How can a small protein grip a surface that is both oily and charged? This site on a DUF2147 domain-containing protein from Fibrisoma places valines and a phenylalanine beside arginines and a lysine, on strands and loops. A binder must cover the nonpolar groups while leaving the charges access to water or polar partners. Ours has three helices and 69 residues. All structures and binding outcomes here come from computation, not measurement.

Target sequence: MMKIGMLRVLFLCGWSLWGWATGDGNQIVGQWYSEDRNQKYEVFQSGATYSARLIWMAEPNHPDGSPKLDENNPDPAKRRQPLVGMTVFWGLTYRNGSWVNGKTYSPRQGRTADCSVRLRSNNELELTGSVGFVKRSRIWKRA

Starting binder: MKKKKKKKKKLSEEEGDEQYEAFKELLPDARKGDKKAYDDFIKSFKKAKETYKNDDPEFFEKLLKLIKQ

The two are predicted to dock like this:
Amino acid sequence: MMKIGMLRVLFLCGWSLWGWATGDGNQIVGQWYSEDRNQKYEVFQSGATYSARLIWMAEPNHPDGSPKLDENNPDPAKRRQPLVGMTVFWGLTYRNGSWVNGKTYSPRQGRTADCSVRLRSNNELELTGSVGFVKRSRIWKRA
Amino acid sequence: MKKKKKKKKKLSEEEGDEQYEAFKELLPDARKGDKKAYDDFIKSFKKAKETYKNDDPEFFEKLLKLIKQ
Repeated sequence: MMKIGMLRVLFLCGWSLWGWATGDGNQIVGQWYSEDRNQKYEVFQSGATYSARLIWMAEPNHPDGSPKLDENNPDPAKRRQPLVGMTVFWGLTYRNGSWVNGKTYSPRQGRTADCSVRLRSNNELELTGSVGFVKRSRIWKRA
Repeated sequence: MKKKKKKKKKLSEEEGDEQYEAFKELLPDARKGDKKAYDDFIKSFKKAKETYKNDDPEFFEKLLKLIKQ
């Protein structure tokens, strides 16, 4: 005697929806556009930390038709990799309403900086990169 | 006064180079009239001036040269 079908119904309705809707650190998980909407990112949890990758660009190629590559990367082995698919930030830990202690990488500069994230609202993510006293922020909009 | 430090805030060569390049990267966007980049630059430069003008004047002069271009 096993009415496992009722457990299947609870599985469909309960855990998957609940796990993504209200988790403190998981509020940034999902897809986000750059403020100008020319790039799209996916934020995801990887173990105990949060990461983002570039999943789409409106202009993935240079004017001559060649693809945009990570050509300024300090590691020569990575310089032929397309920008689409790259990790944008990683290692963020959720703490006290913010995501902190991560790193972000700029392919334009070939440089890594310290990274933090906060939500300005449910639909606005503020990404801040820093080097010393230089802070640079960008706004991402929930897709 | 328990948090005050008497020693000057002087950058290592690596820290100085990294921070200089970060200012150099931000400056063109601020000059184009990007309001967010301009605000970031003003706040960042103000903090650097408050910290380095007297404690690392060689580095601060390097930043001034960058800005005056």

Each mutant is built on the working design, the best so far, and compared with it.

## A shorter amide

Q: Is predicted binding worse or better with Gln19→Asn?

A: Far worse. Gln19, in binder helix 1, rests against target Gly132 and hydrogen-bonds to the backbone of Phe133. Asparagine is one carbon shorter and may not reach, but the mutant cannot be placed reliably enough to tell. Gln19 stays.

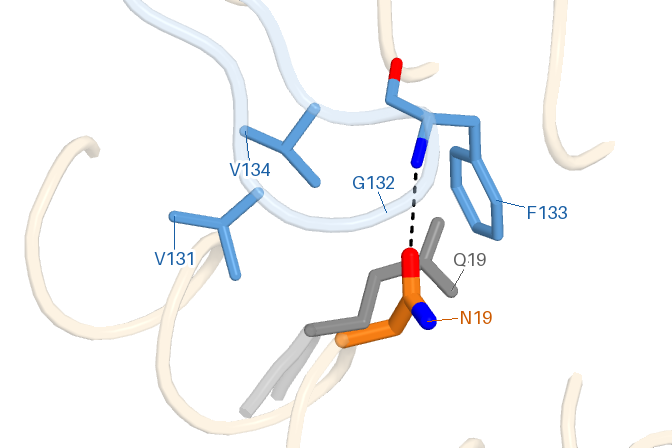
Gln19→Asn near target Val131, Gly132, Phe133 and Val134, with the old side chain gray, the new one orange and target residues blue. Throughout, dashed lines are the polar contacts of just the one model drawn; some don't hold up in repeat predictions, and the text doesn't count them.

## Removing a charge

Q: Does Lys36→Gln reduce predicted binding?

A: No, it increases it. Lys36, in helix 2, forms a salt bridge with target Glu126 and touches Ser137. Glutamine instead hydrogen-bonds to the Ser137 backbone and lies against Arg138, a neighbor that plausibly prefers a neutral amide to another positive charge. Binder Gln19 and Phe23 also gain packing on target Phe133, while Ser44 and Thr51 each lose a contact there. This becomes the working design.

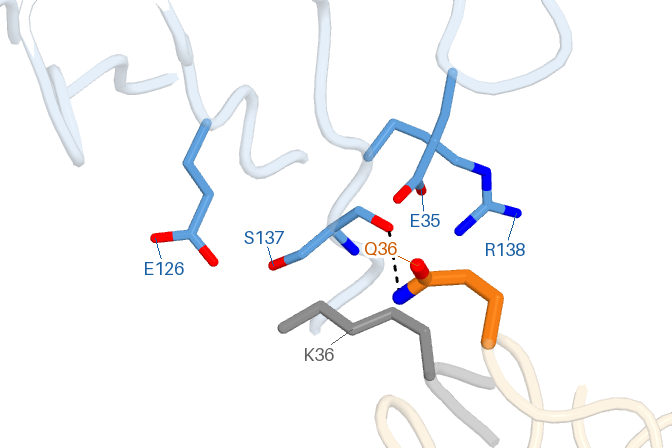
Lys36→Gln with target Glu35, Glu126, Ser137 and Arg138.

## The end of helix 3

Q: Would Lys68→Asn be a predicted gain or loss for binding?

A: Neither one. Neither side chain holds a contact with the target, so the charge here probably matters little. Lys68 stays.

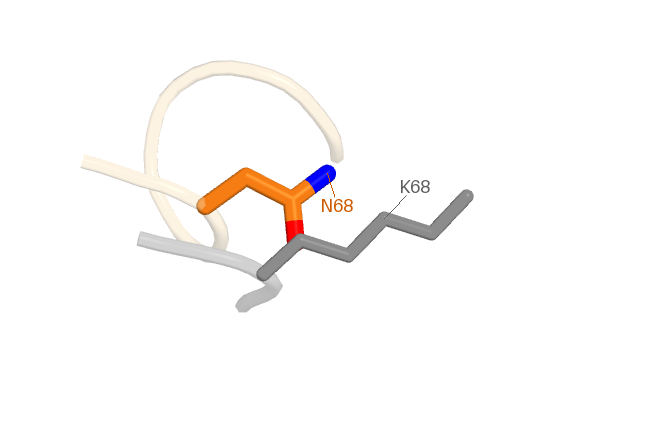
Lys68→Asn, with no target residue close enough to draw.

## From ring to branch

Q: If you try Phe23→Ile, what do you anticipate for modelled binding?

A: A steep decline. In helix 1, binder Phe23 covers target Phe133 and Val134. Isoleucine keeps only Val134, suggesting that losing the Phe133 contact is costly. Phe23 stays.

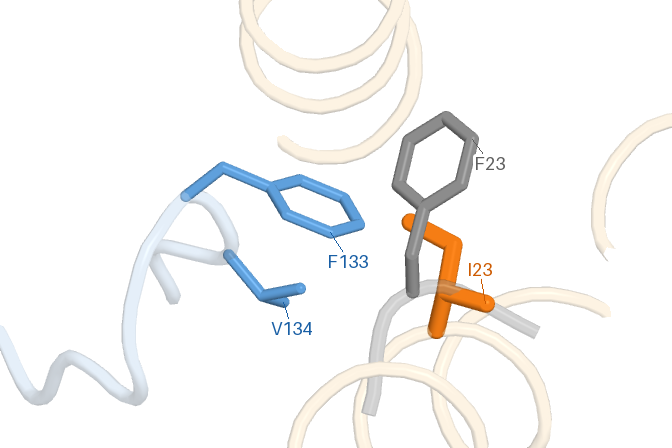
Phe23→Ile beside target Phe133 and Val134.

## Swaps in helices 1 and 3

Q: Is predicted binding worse or better with Glu21→Ile, Leu26→Lys and Leu63→Ala together?

A: Far worse, and the binder sits differently. Position 21 loses a faint contact with target Arg111, and position 63 loses Phe133. Leu26 lies on target Val134 and Arg136, whereas lysine moves to Phe133. A positive charge may be unwelcome near Arg136, but we cannot separate the swaps. None is kept.

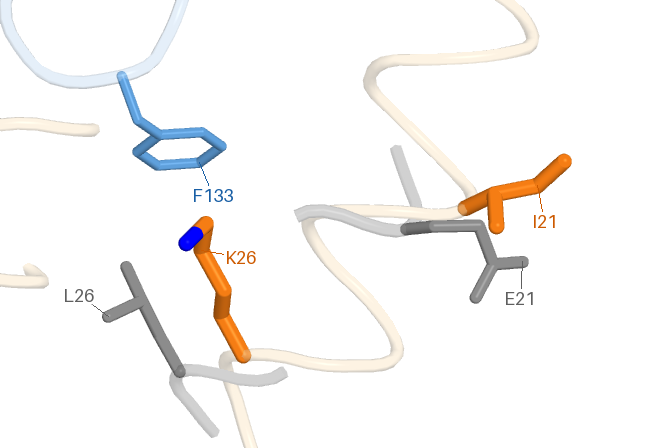
Leu26→Lys and Glu21→Ile with target Phe133, the old binder laid onto the new pose.

## An amide in the loop

Q: Does Ser12→Asn reduce predicted binding?

A: Yes, it reduces it. Neither residue at this loop position has a lasting target contact, so any effect seems indirect. Binder Gln19 leaves target Val131 and Phe23 leaves Phe133, while Thr51 gains Phe133 and Ser44 trades packing there for a backbone hydrogen bond. Ser12 stays.

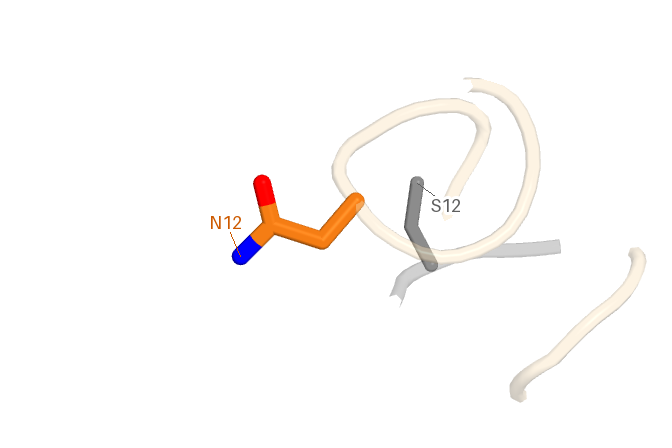
Ser12→Asn, the old binder laid onto the new pose, with no target residue close enough to draw.

## A swap in each helix

Q: Would Ala22→Phe, Lys43→His and Phe59→Val be a predicted gain or loss for binding?

A: A loss. Little Ala22 fits against target Val131 and Val134; phenylalanine also reaches Ala113, Gly129, Ser130, Lys135 and Arg136. Position 43 trades glancing contacts with Glu126 and Ser137 for Lys135, and position 59 loses Phe133. Crowding at 22 or lost packing at 59 could be responsible, so touching more residues guarantees nothing. We keep none.

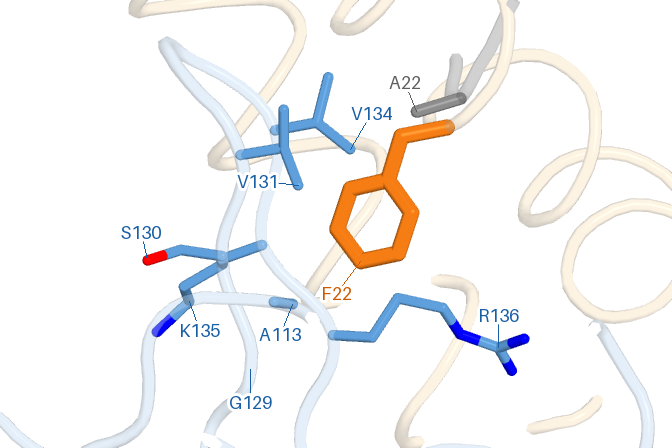
Ala22→Phe among target Ala113, Gly129, Ser130, Val131, Val134, Lys135 and Arg136.

## Histidine in helix 2

Q: If you try Asp40→His, what do you expect for modelled binding?

A: A large decline. Binder Asp40 touches target Arg136, hydrogen-bonds to the Ser137 backbone and pairs with Arg138. Histidine touches Lys135 and Arg136 and still bonds to Ser137, but loses the salt bridge. Binder Gln19 and Phe23 also lose packing. This basic strand seems to favor a carboxylate, and Asp40 stays.

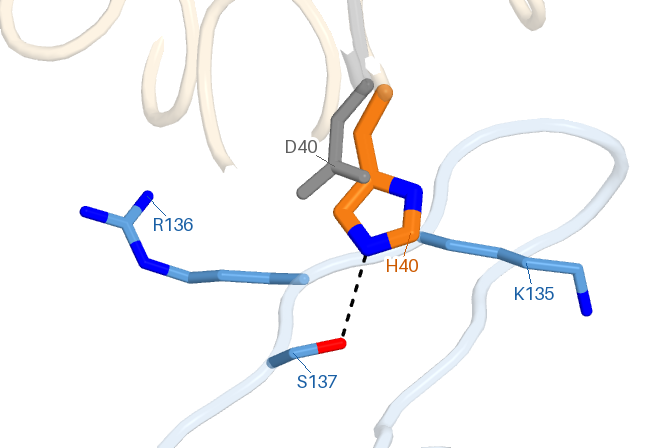
Asp40→His with target Lys135, Arg136 and Ser137, the old binder laid onto the new pose.

## The lysine-rich tail

Q: Is predicted binding worse or better with Lys6→Phe?

A: Neither; essentially unchanged. Like the lysine, the ring finds no steady partner on the target. Lys6 stays.

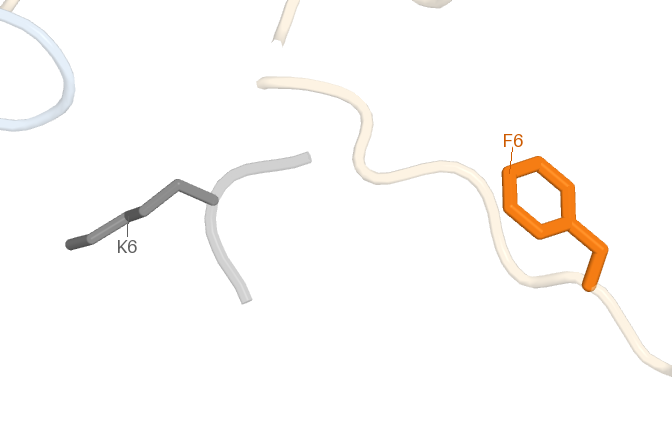
Lys6→Phe, the old binder laid onto the new pose, with no target residue close enough to draw.

## A hydroxyl at 40

Q: Does Asp40→Thr reduce predicted binding?

A: Yes, sharply. Threonine only grazes target Lys135, giving up aspartate's contacts with Arg136, Ser137 and Arg138, and binder Gln19 and Phe23 again lose packing. Both a larger and a similarly sized neutral residue fare badly, which points to the charge and backbone bond. Asp40 stays.

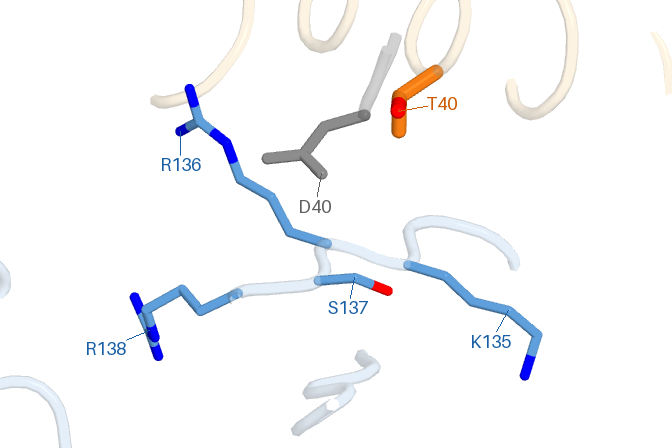
Asp40→Thr beside target Lys135, Arg136, Ser137 and Arg138.

## Valine at 23

Q: Would Phe23→Val be a predicted gain or loss for binding?

A: Neither one. Valine loses target Val134 but keeps Phe133, the reverse of isoleucine. A ring is evidently optional, and contact with Phe133 may be what counts, though the contacts do not explain why such similar side chains settle differently. Phe23 stays.

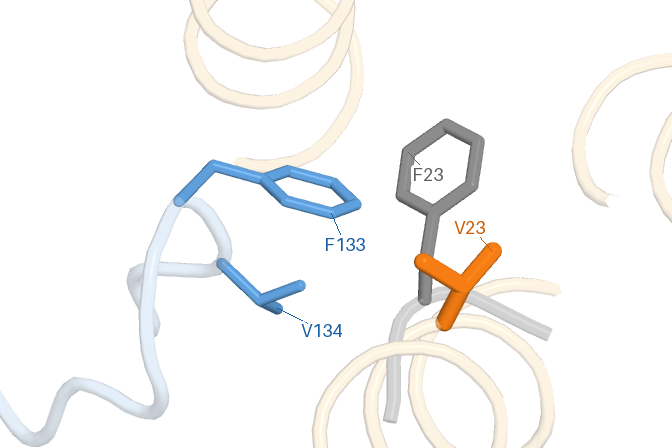
Phe23→Val beside target Phe133 and Val134.

## A ring at 19

Q: If you try Gln19→Tyr, what do you anticipate for modelled binding?

A: An improvement. Glutamine touches target Val131, Gly132 and Phe133; tyrosine lies on Val131 and Phe133, where its broad ring plausibly covers nonpolar surface better. Binder Glu21 gains hydrogen bonds to Gln109 and packing on Arg111, although Glu25 loses its Arg111 salt bridge and Ser44 and Phe59 leave Phe133. This is the new working design.

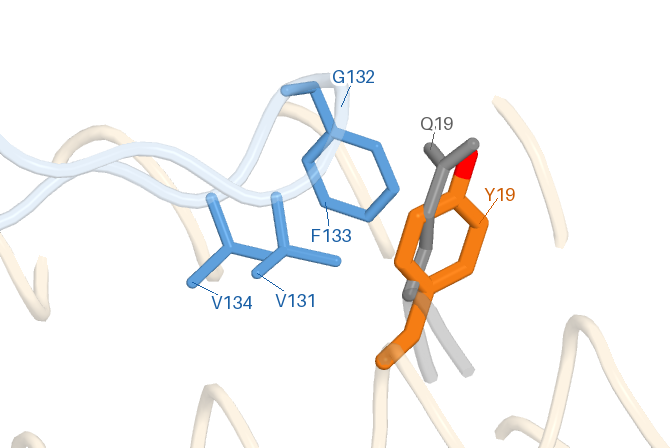
Gln19→Tyr with target Val131, Gly132, Phe133 and Val134.

## Neighbors in helix 1

Q: Is predicted binding worse or better with Glu18→Asp, Tyr19→Ser and Ala22→Lys?

A: Far worse, with no trustworthy pose. All three original residues meet target Val131, Glu18 only lightly; Tyr19 also covers Phe133, and Ala22 covers Val134. Removing a ring and putting a charge against valines could each hurt. All three swaps are dropped.

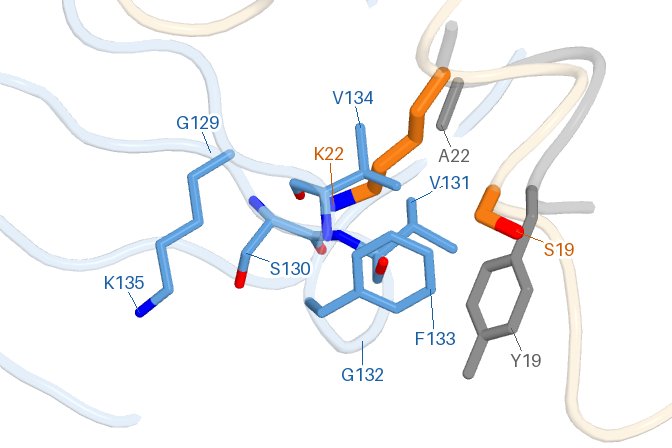
Tyr19→Ser and Ala22→Lys, laid onto the earlier design's pose, with target Gly129 through Lys135.

## Three smaller side chains

Q: Do Glu25→Asp, Pro28→Ala and Leu66→Ala reduce predicted binding?

A: No, they increase it. In helix 1, Glu25 contacts target Ser106, Arg108 and Gln109, whereas aspartate forms a salt bridge with Arg111. Ala28 gives up proline's contact with Arg108 but may steady the helix. Position 66 is off the interface throughout. Binder Glu18, Leu26 and Phe59 gain packing on Val131, Val134 and Phe133 respectively, while Glu21 loses its contacts. No swap earns sole credit, and all three enter the working design.

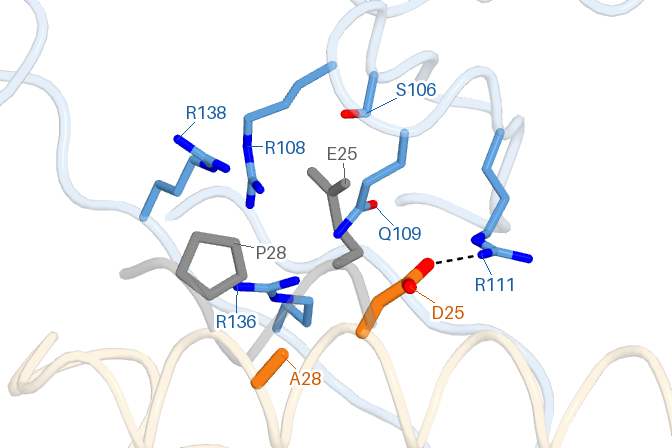
Glu25→Asp and Pro28→Ala with target Ser106, Arg108, Gln109, Arg111, Arg136 and Arg138.

## Swaps in helices 1 and 2

Q: Would Tyr19→Leu, Gln36→Met and Ala48→Asn be a predicted gain or loss for binding?

A: A heavy loss. Leucine keeps target Val131 and Phe133, trading Gly132 for Val134. Methionine extends from Ser137 to Arg138 and Ile139. Asn48 touches Phe133 as alanine does, but brings a polar group to that ring, which may be costly. The contacts identify no single cause, and none is kept.

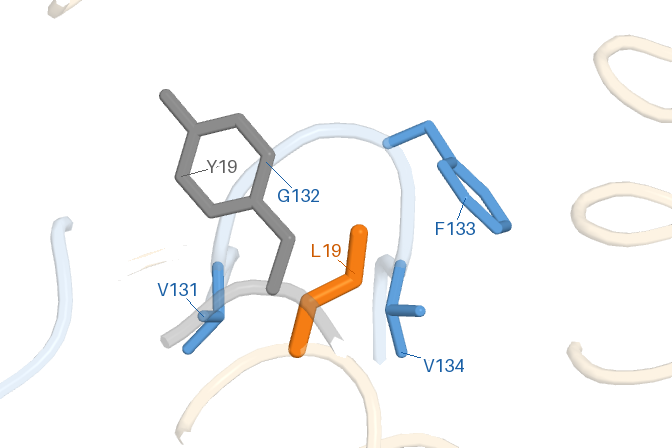
Tyr19→Leu with target Val131, Gly132, Phe133 and Val134.

## Methionine in helix 3

Q: If you try Phe59→Met, what do you expect for modelled binding?

A: Essentially no change. Binder Phe59 rests on target Phe133, which methionine only brushes, so close packing from this position appears dispensable. Phe59 stays.

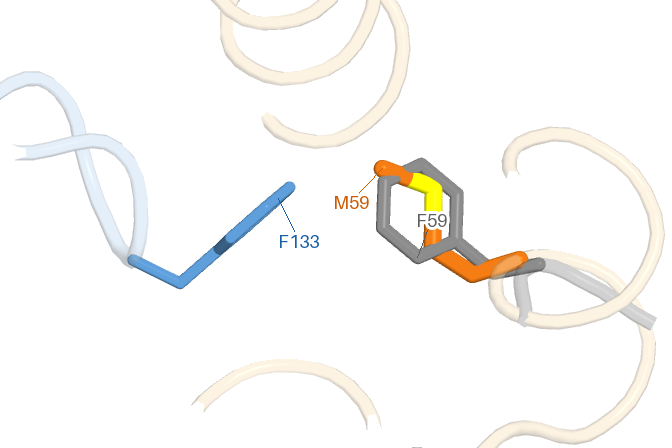
Phe59→Met beside target Phe133.

## Leucine at 44

Q: Is predicted binding worse or better with Ser44→Leu?

A: Far worse. Ser44, in helix 2, hydrogen-bonds to the backbone of target Lys135. Leucine touches Phe133 and Val134 but has no hydroxyl, and binder Asp40 loses contact with Lys135. The added bulk probably leaves a backbone polar group without a partner. Ser44 stays.

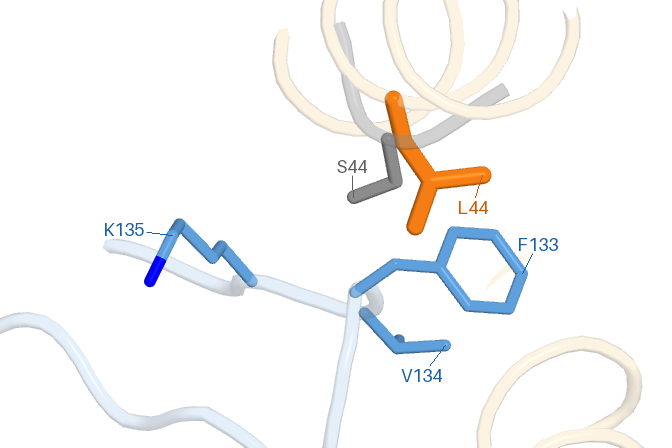
Ser44→Leu with target Phe133, Val134 and Lys135.

## Threonine in the loop

Q: Does Ser12→Thr reduce predicted binding?

A: No, it holds. Neither residue stays in contact with the target. Keeping a hydroxyl may preserve local structure that asparagine disturbs, though the contacts cannot show this. Ser12 stays.

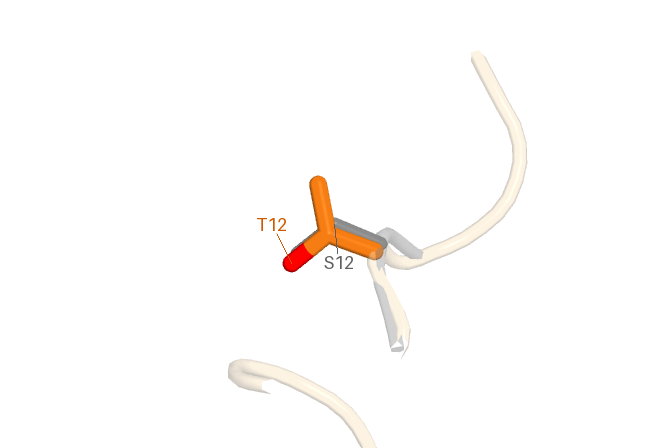
Ser12→Thr, with no target residue close enough to draw.

## What this target wants

The best design carries Gln19→Tyr, Glu25→Asp, Pro28→Ala, Lys36→Gln and Leu66→Ala. It is predicted to bind far better than the start, with a confidently modelled interface.

Final binder: MKKKKKKKKKLSEEEGDEYYEAFKDLLADARKGDKQAYDDFIKSFKKAKETYKNDDPEFFEKLLKAIKQ

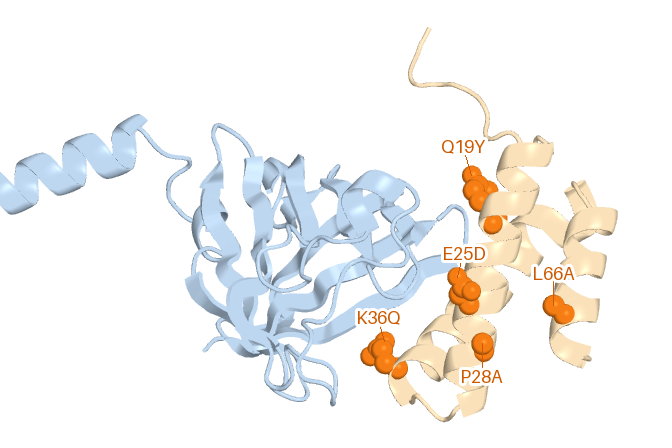
The final complex, with the target pale blue, the binder pale orange and side chains that differ from the start as orange spheres.

The predictions favor a nonpolar cover for target Val131, Phe133 and Val134: tyrosine at binder position 19, phenylalanine or valine at 23, and Ala22 and Leu26, although these last two are only varied in combinations. Binder Ala48, Tyr52, Phe59 and Leu63 complete the enclosure of Phe133, with methionine tolerated at 59.

Around that patch, they favor acids and compact polar groups. Binder Asp40 and Ser44 bond to the backbones of target Ser137 and Lys135, and neutral Gln36 sits beside Ser137. Binder Asp25 pairs with Arg111, and the untested Asp29 with Arg108 and Arg136.

They argue against shortening residue 19 to asparagine, putting isoleucine at 23 or asparagine at 12, removing the acid at 40, and giving up the hydroxyl at 44 for nonpolar bulk.